The binder covered a mostly helical surface of the regulatory protein RecX from Flavobacteriales, where alanines and aromatic side chains lie among lysines, arginines and acidic residues. It was a 63-residue minibinder with three helices, and each trial mutated the best design so far, called the incumbent. All structures and effects on binding were computed, not measured.

Target sequence: MKSECKYSLLEAKQKIEAYCAYQDRCHSEVENKLFSWGLDEEDRNVLIADLISNRFLDEERFAESFVSGKFNIKKWGRNKIKQHLKQKRVSEYTIKKGMAIIEPEVYFSTLVQLAERKKASLKSSENQWQQRAKVMRYLHSKGYEQNLIYEVINDLFSGEEN

Starting binder: QDRLTQLERAAAFISFFLEVHGPTPQTLDLIARFTALFLARYGQDDDDDGDDAEFEEVLDEIQ

Structure prediction before any mutation:
Amino acid sequence: MKSECKYSLLEAKQKIEAYCAYQDRCHSEVENKLFSWGLDEEDRNVLIADLISNRFLDEERFAESFVSGKFNIKKWGRNKIKQHLKQKRVSEYTIKKGMAIIEPEVYFSTLVQLAERKKASLKSSENQWQQRAKVMRYLHSKGYEQNLIYEVINDLFSGEEN
Amino acid sequence: QDRLTQLERAAAFISFFLEVHGPTPQTLDLIARFTALFLARYGQDDDDDGDDAEFEEVLDEIQ
Repeated sequence: MKSECKYSLLEAKQKIEAYCAYQDRCHSEVENKLFSWGLDEEDRNVLIADLISNRFLDEERFAESFVSGKFNIKKWGRNKIKQHLKQKRVSEYTIKKGMAIIEPEVYFSTLVQLAERKKASLKSSENQWQQRAKVMRYLHSKGYEQNLIYEVINDLFSGEEN
Repeated sequence: QDRLTQLERAAAFISFFLEVHGPTPQTLDLIARFTALFLARYGQDDDDDGDDAEFEEVLDEIQ
């Protein structure tokens, strides 16, 4: 029994074009949207090919937008951004290209600021080692690389009593 | 370049939508709402996991 499709092919084309025009989408997002409307595989493939041909769908453009938004707004580190892009079926090559938009000096200074703000929010009654552990867990949960976290933590807590 | 491309795609959608449905009051209202949502985001970084309820309403109304 065929899936029940809500829309004609023309209606679906207009809807999916609006969907892609409003914000950049990846292939998996478009496929899932079309599937949710009940379109069969043949119609989904036709529409996706058309979207790519007319540049409504462009995964490199999507990856750049995703990286920019997650880093600039959510302050995610590269590991978390990469993890989410992989879950969306974006290729390693496209992820790497999208990550290049993050300026390295801005990335490190953002990490420093996050560490400073987290430390400032902790109870003064906690000893240095309790605070270190909490800041490290926080930065790791945001997706920052462990070697950079260690560097920032060591600087942040330098000269403090054990 | 990427911002110009996105603007071109919005224009292409609007052009097709208007061609198919004609300039009825309902069609023009939908285009205005789409355009307002589009322009509010245009040129900004945002955290857009696709959970914009206002846009989903516009999307649902496209016939």

## Trial 1: Leu59

Aspartate was put in place of Leu59, which sat in binder helix 3 against RecX Lys15, Tyr19 and Trp37. Predicted affinity decreased sharply. The variant could not be placed reliably, probably because a charged carboxylate suits this nonpolar patch poorly.

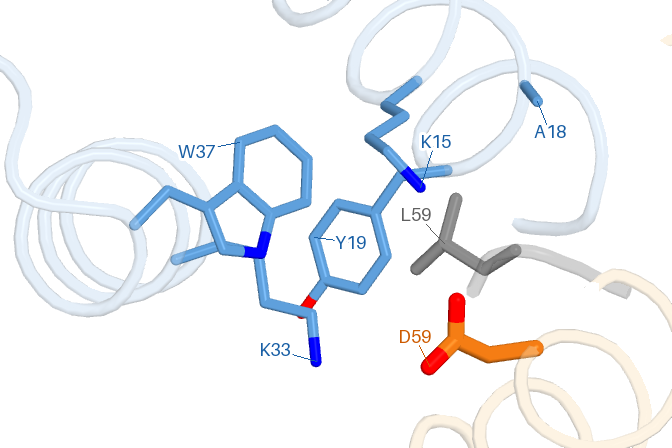
Aspartate (orange) in place of Leu59 (gray), overlaid on the earlier pose beside RecX Lys15, Tyr19 and Trp37 (blue). Each close-up shows one of several predicted models, with close polar atoms joined by dashes; only those that persist from model to model count as bonds in the text.

## Trial 2: Asp47, Phe55 and Ile62

This trial put glutamine in place of Asp47, leucine in place of Phe55 and aspartate in place of Ile62. Asp47 had formed a salt bridge with RecX Lys74, Phe55 had touched target Tyr19 and Tyr22, and Ile62 target Gln14 and Lys15. The variant was predicted to bind far more weakly. Its pose was uncertain, and the loss of a charge, a ring or a nonpolar contact could each have contributed.

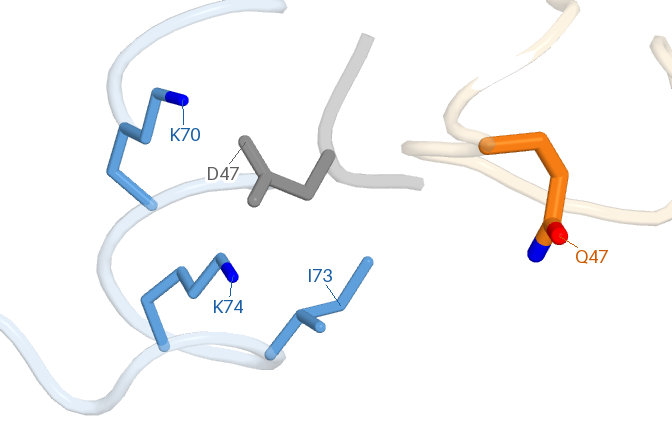
Glutamine in place of Asp47, overlaid on the earlier pose near RecX Lys70, Ile73 and Lys74.

## Trial 3: Phe16

In helix 1, arginine was tried in place of Phe16, which had rested on RecX Lys13. Predicted affinity increased, and the mutation was kept. Arg16 formed a salt bridge with target Glu17, apparently outweighing any repulsion from Lys13. Elsewhere, binder Phe34 gained contact with target Ala21 and Tyr22, while binder Asp45 lost its hydrogen bonds.

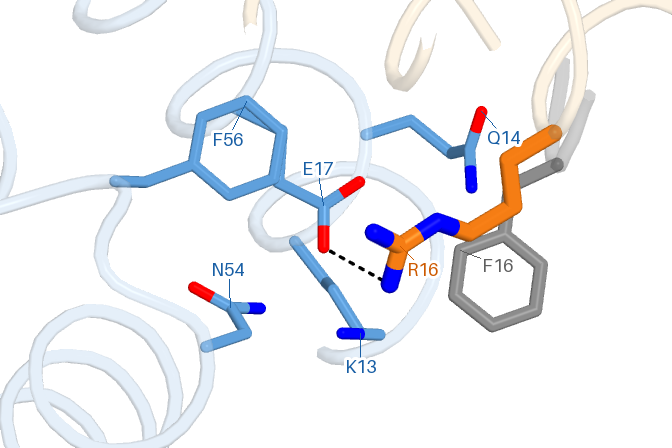
Arginine in place of Phe16, with RecX Lys13, Glu17 and Phe56.

## Trial 4: Arg3, Phe34 and Gln63

The mutations were glutamine in place of Arg3, leucine in place of Phe34 and tyrosine in place of Gln63. Arg3 had paired with RecX Glu60 and Glu64, Phe34 in helix 2 had covered target Ala18, Ala21 and Tyr22, and Gln63 had grazed target Glu11. Predicted affinity decreased greatly. No dependable pose emerged, but removal of the salt bridges or the broad ring was a plausible cause.

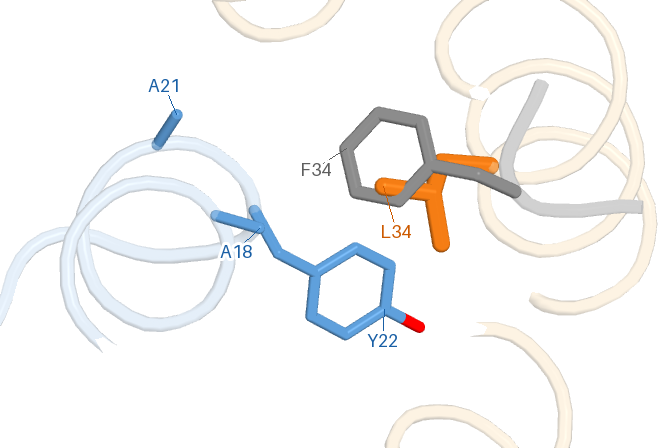
Leucine in place of Phe34, with RecX Ala18, Ala21 and Tyr22.

## Trial 5: Phe17 and Leu30

Tyrosine went in place of Phe17, which had brushed RecX Gln14, and isoleucine in place of Leu30, which had no lasting target contact. The variant was predicted to bind more tightly and became the incumbent. Tyr17 settled against Gln14, Ile30 stayed off the interface, and the backbone of binder Asp49 gained a hydrogen bond to target Gln23. The more polar ring may suit glutamine, though neither mutation was tested alone.

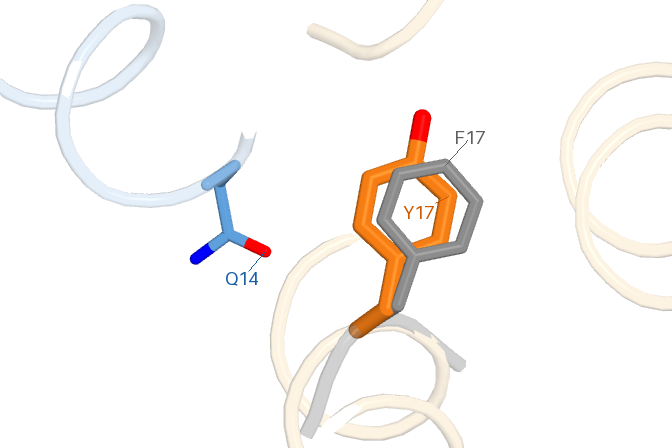
Tyrosine in place of Phe17, beside RecX Gln14.

## Trial 6: Glu56 and Asp60

Helix 3 received leucine in place of Glu56 and phenylalanine in place of Asp60. The former had made a salt bridge with RecX Lys33, the latter a backbone hydrogen bond with target Lys15. A large decrease in predicted affinity followed. The pose was unresolved, but removing acids beside lysines probably cost electrostatic attraction.

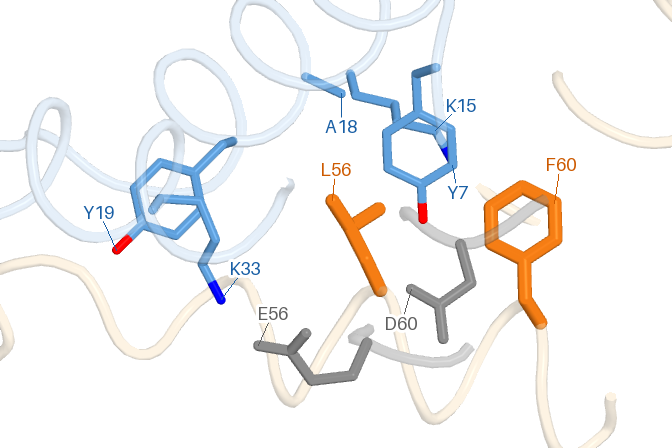
Leucine in place of Glu56 and phenylalanine in place of Asp60, overlaid on the earlier pose near RecX Lys15 and Lys33.

## Trial 7: Phe34 and Glu56

Methionine in place of Phe34, which had covered RecX Ala18, Ala21 and Tyr22, accompanied phenylalanine in place of Glu56, the partner of target Lys33. This design was predicted to bind much more weakly. It had no trustworthy pose. Both positions had figured in earlier losses, suggesting that the ring, the acid or both mattered.

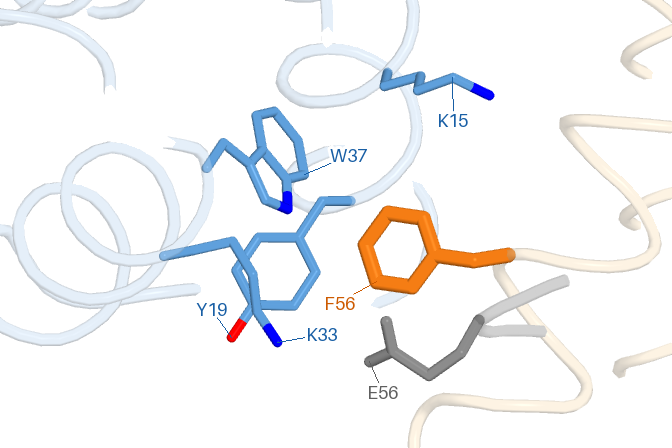
Phenylalanine in place of Glu56, with RecX Tyr19, Lys33 and Trp37.

## Trial 8: Asp47 and Ile62

Two loop positions changed, with tyrosine in place of Asp47 and glutamate in place of Ile62. Asp47 had by now paired with RecX Lys70, and Ile62 lay against target Gln14 and Lys15. Predicted affinity decreased steeply, and the binder's position became uncertain. As in trial 2, an acid near lysines and a nonpolar contact were removed together, so either could have been responsible.

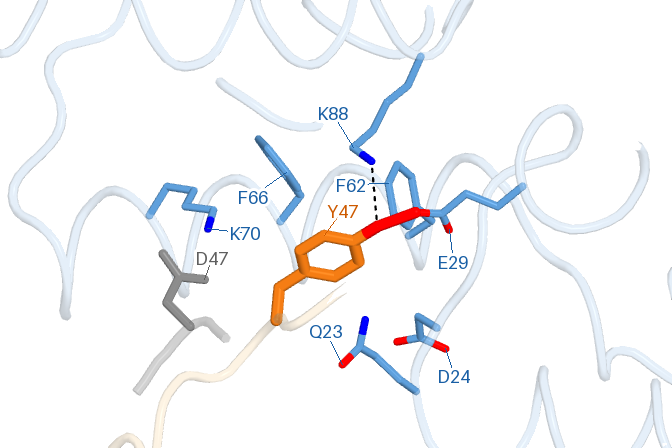
Tyrosine in place of Asp47, with RecX Gln23, Phe66 and Lys70.

## Trial 9: Glu61 and Gln63

Near the C terminus, tyrosine went in place of Glu61 and asparagine in place of Gln63. Glu61 had only skimmed RecX Lys15, and Gln63 target Leu10, Glu11 and Gln14. The variant was predicted to bind more weakly. Asn63 reached target Tyr7, but Tyr61 found no stable partner. Backbone hydrogen bonds to target Lys15 and Gln23 disappeared, as did the contact of binder Phe38 with target Tyr22, so the cost may have been indirect.

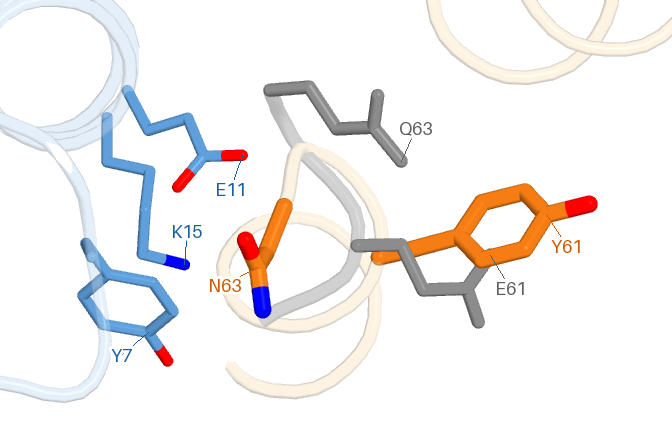
Tyrosine in place of Glu61 and asparagine in place of Gln63, with RecX Tyr7, Glu11 and Lys15.

## Trial 10: Asp2 and Phe55

Serine was put in place of Asp2, which had no persistent contact, and aspartate in place of Phe55, which had lain against RecX Tyr19 and Tyr22. Predicted affinity decreased greatly. Without a reliable pose, the likeliest explanation was the exchange of aromatic packing for a charge.

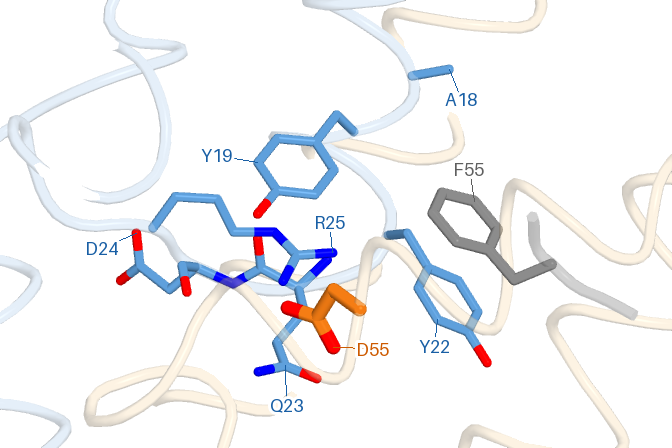
Aspartate in place of Phe55, overlaid on the earlier pose beside RecX Tyr19 and Tyr22.

## Trial 11: Ala12 and Val20

Helix 1 received arginine in place of Ala12 and alanine in place of Val20, which had lightly touched RecX Phe56 and Gln14, respectively. Predicted affinity increased, and both mutations were carried forward. Arg12 lay against Phe56 and hydrogen-bonded to the backbone of target Asn54, while Ala20 remained marginal. Binder Asp47 also regained its salt bridge with target Lys74. The longer reach at position 12 may have helped, though its effect was not isolated.

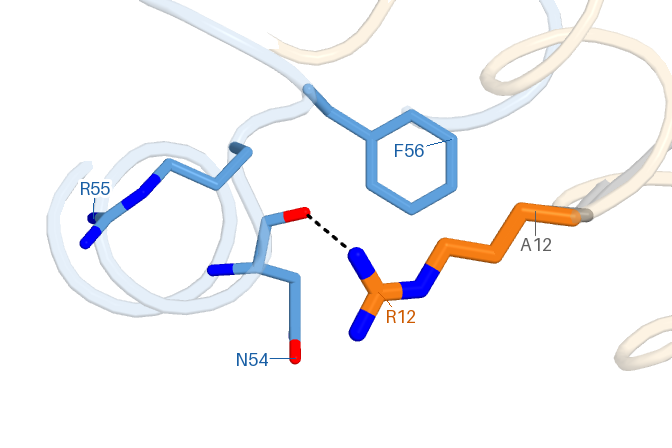
Arginine in place of Ala12, with RecX Asn54, Arg55 and Phe56.

## Trial 12: Glu56, Glu61 and Gln63

This variant carried glutamine in place of Glu56, tryptophan in place of Glu61 and valine in place of Gln63. Only Glu56, paired with RecX Lys33, had made more than a glancing contact. The design was predicted to bind far more weakly and lacked a credible pose. Glutamine preserves glutamate's shape without its charge, which again pointed to the salt bridge, although the other mutations could have contributed.

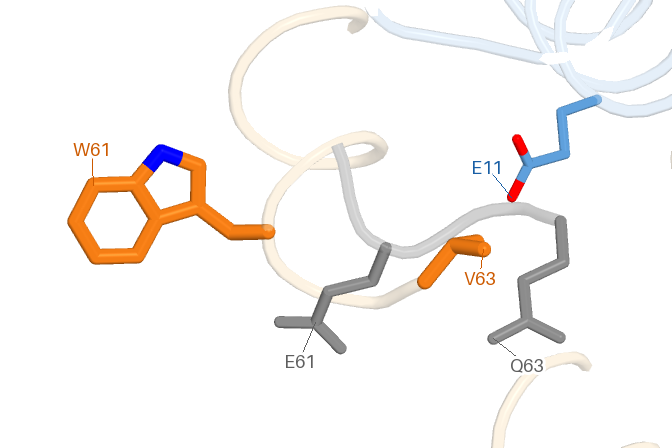
Tryptophan in place of Glu61 and valine in place of Gln63, overlaid on the earlier pose near RecX Glu11.

## Trial 13: Arg12

The sole mutation was tyrosine in place of Arg12, which had contacted RecX Asn54 and Phe56. Predicted affinity decreased. Tyr12 still met Phe56 but made no hydrogen bond to Asn54. A rigid ring may fit this site less well than a long, flexible chain.

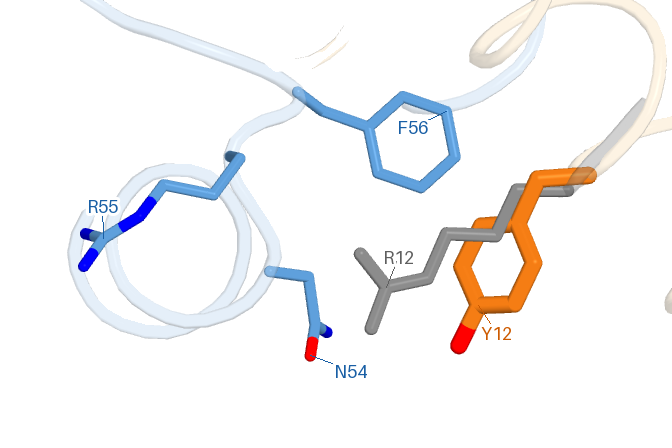
Tyrosine in place of Arg12, with RecX Asn54, Arg55 and Phe56.

## Trial 14: Asp49 and Asp60

Proline went in place of Asp49, a loop residue just touching RecX Gln23, and leucine in place of Asp60, which had a backbone hydrogen bond to target Lys15. The result was a large decrease in predicted affinity. Pro49 made no lasting contact, and Leu60 only grazed target Tyr7 and Lys15. Binder His21 gained a hydrogen bond to target Gln14, but binder Leu59 lost target Tyr19. A stiffer loop or reduced negative charge may have been responsible.

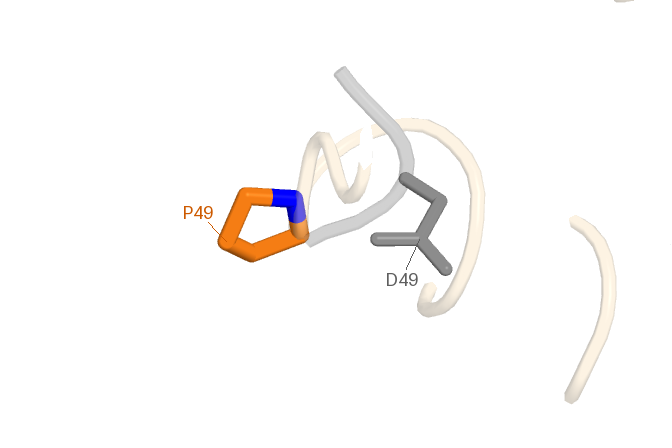
Proline in place of Asp49, with the earlier binder overlaid on the new pose and no RecX residue close enough to draw.

## Trial 15: Gln1 and Ala20

Histidine was tried in place of Gln1, which had no regular partner, with leucine in place of Ala20, at the edge of RecX Gln14. Predicted affinity was essentially unchanged, and the incumbent stayed. Leu20 pressed against Gln14 while binder Arg12 lost contact with target Phe56, changes that may have cancelled.

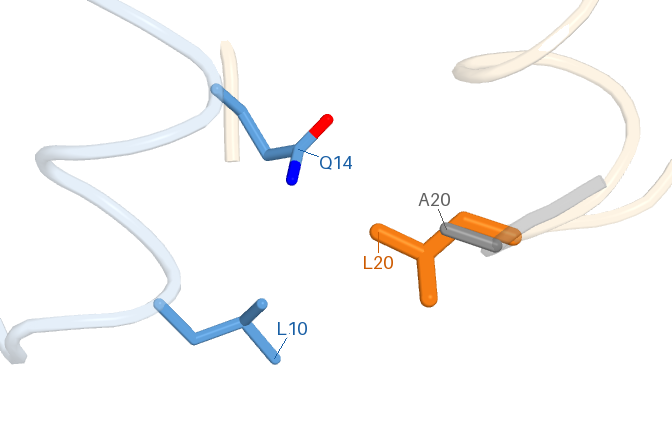
Leucine in place of Ala20, with RecX Leu10 and Gln14.

## Trial 16: Asp2, Arg12 and Gly43

The mutations were glutamate in place of Asp2, methionine in place of Arg12 and leucine in place of Gly43. Asp2 had brushed RecX Arg55, Arg12 had engaged target Asn54 and Phe56, and Gly43 in helix 2 had no stable contact. Predicted to bind more tightly, the variant became the incumbent.

Met12 lay against Phe56 without the hydrogen bond, suggesting that a flexible chain mattered more than that bond. Contacts at positions 2 and 43 were unchanged, but binder Asp47 gained target Gly69 and Ile73 while losing its salt bridge to target Lys74, and binder Asp51 hydrogen-bonded to target Gln23. Leu43 may have steadied the helix before this loop, though no single mutation could be credited.

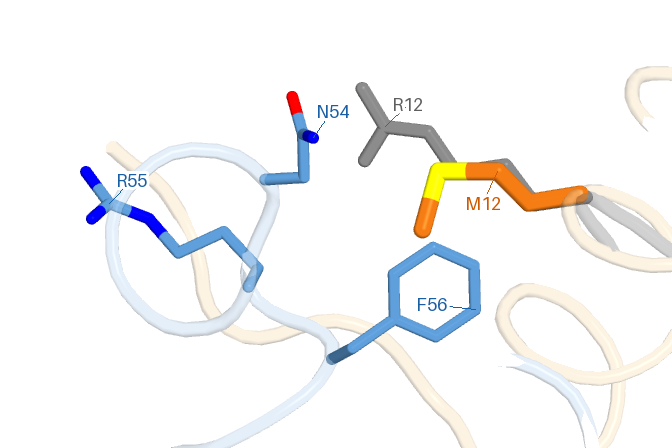
Methionine in place of Arg12, with RecX Asn54, Arg55 and Phe56.

## The resulting design

The trial 16 design was the best overall and was predicted to bind far more tightly than the start. It retained Glu2, Met12, Arg16, Tyr17, Ala20, Ile30 and Leu43.

Final binder: QERLTQLERAAMFISRYLEAHGPTPQTLDIIARFTALFLARYLQDDDDDGDDAEFEEVLDEIQ

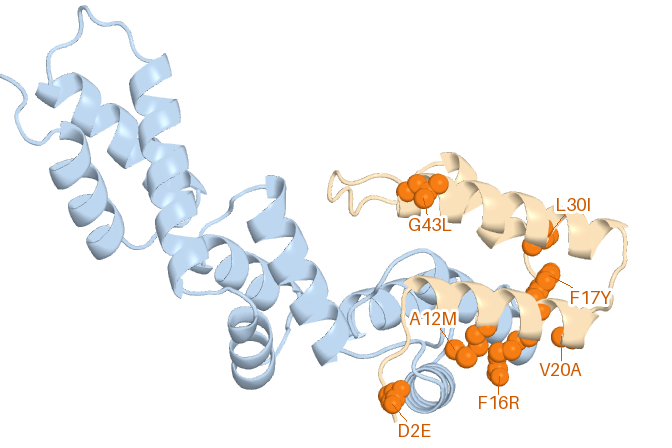
The final complex, with RecX pale blue, the binder pale orange and side chains that differ from the start as orange spheres.

The predictions favored a nonpolar core, with binder Phe13 and Phe34 over RecX Ala18 and Ala21, binder Phe55 against target Tyr19 and Tyr22, and binder Leu59 and Ile62 around target Lys15. Of these, only Leu59 was mutated alone. Around that core they favored complementary charges: binder Arg3 for target Glu60 and Glu64, binder Arg16 for target Glu17, binder Glu56 for target Lys33, and an acidic loop facing target Lys70. A long, flexible side chain at binder position 12 and tyrosine at 17 accompanied predicted gains, whereas position 20 appeared tolerant. The changes to avoid were acids at the nonpolar positions 55, 59 and 62, tyrosine at 12, and loss of the ring at 34 or the acids at 47, 56 and 60, although most of this evidence came from combined mutations.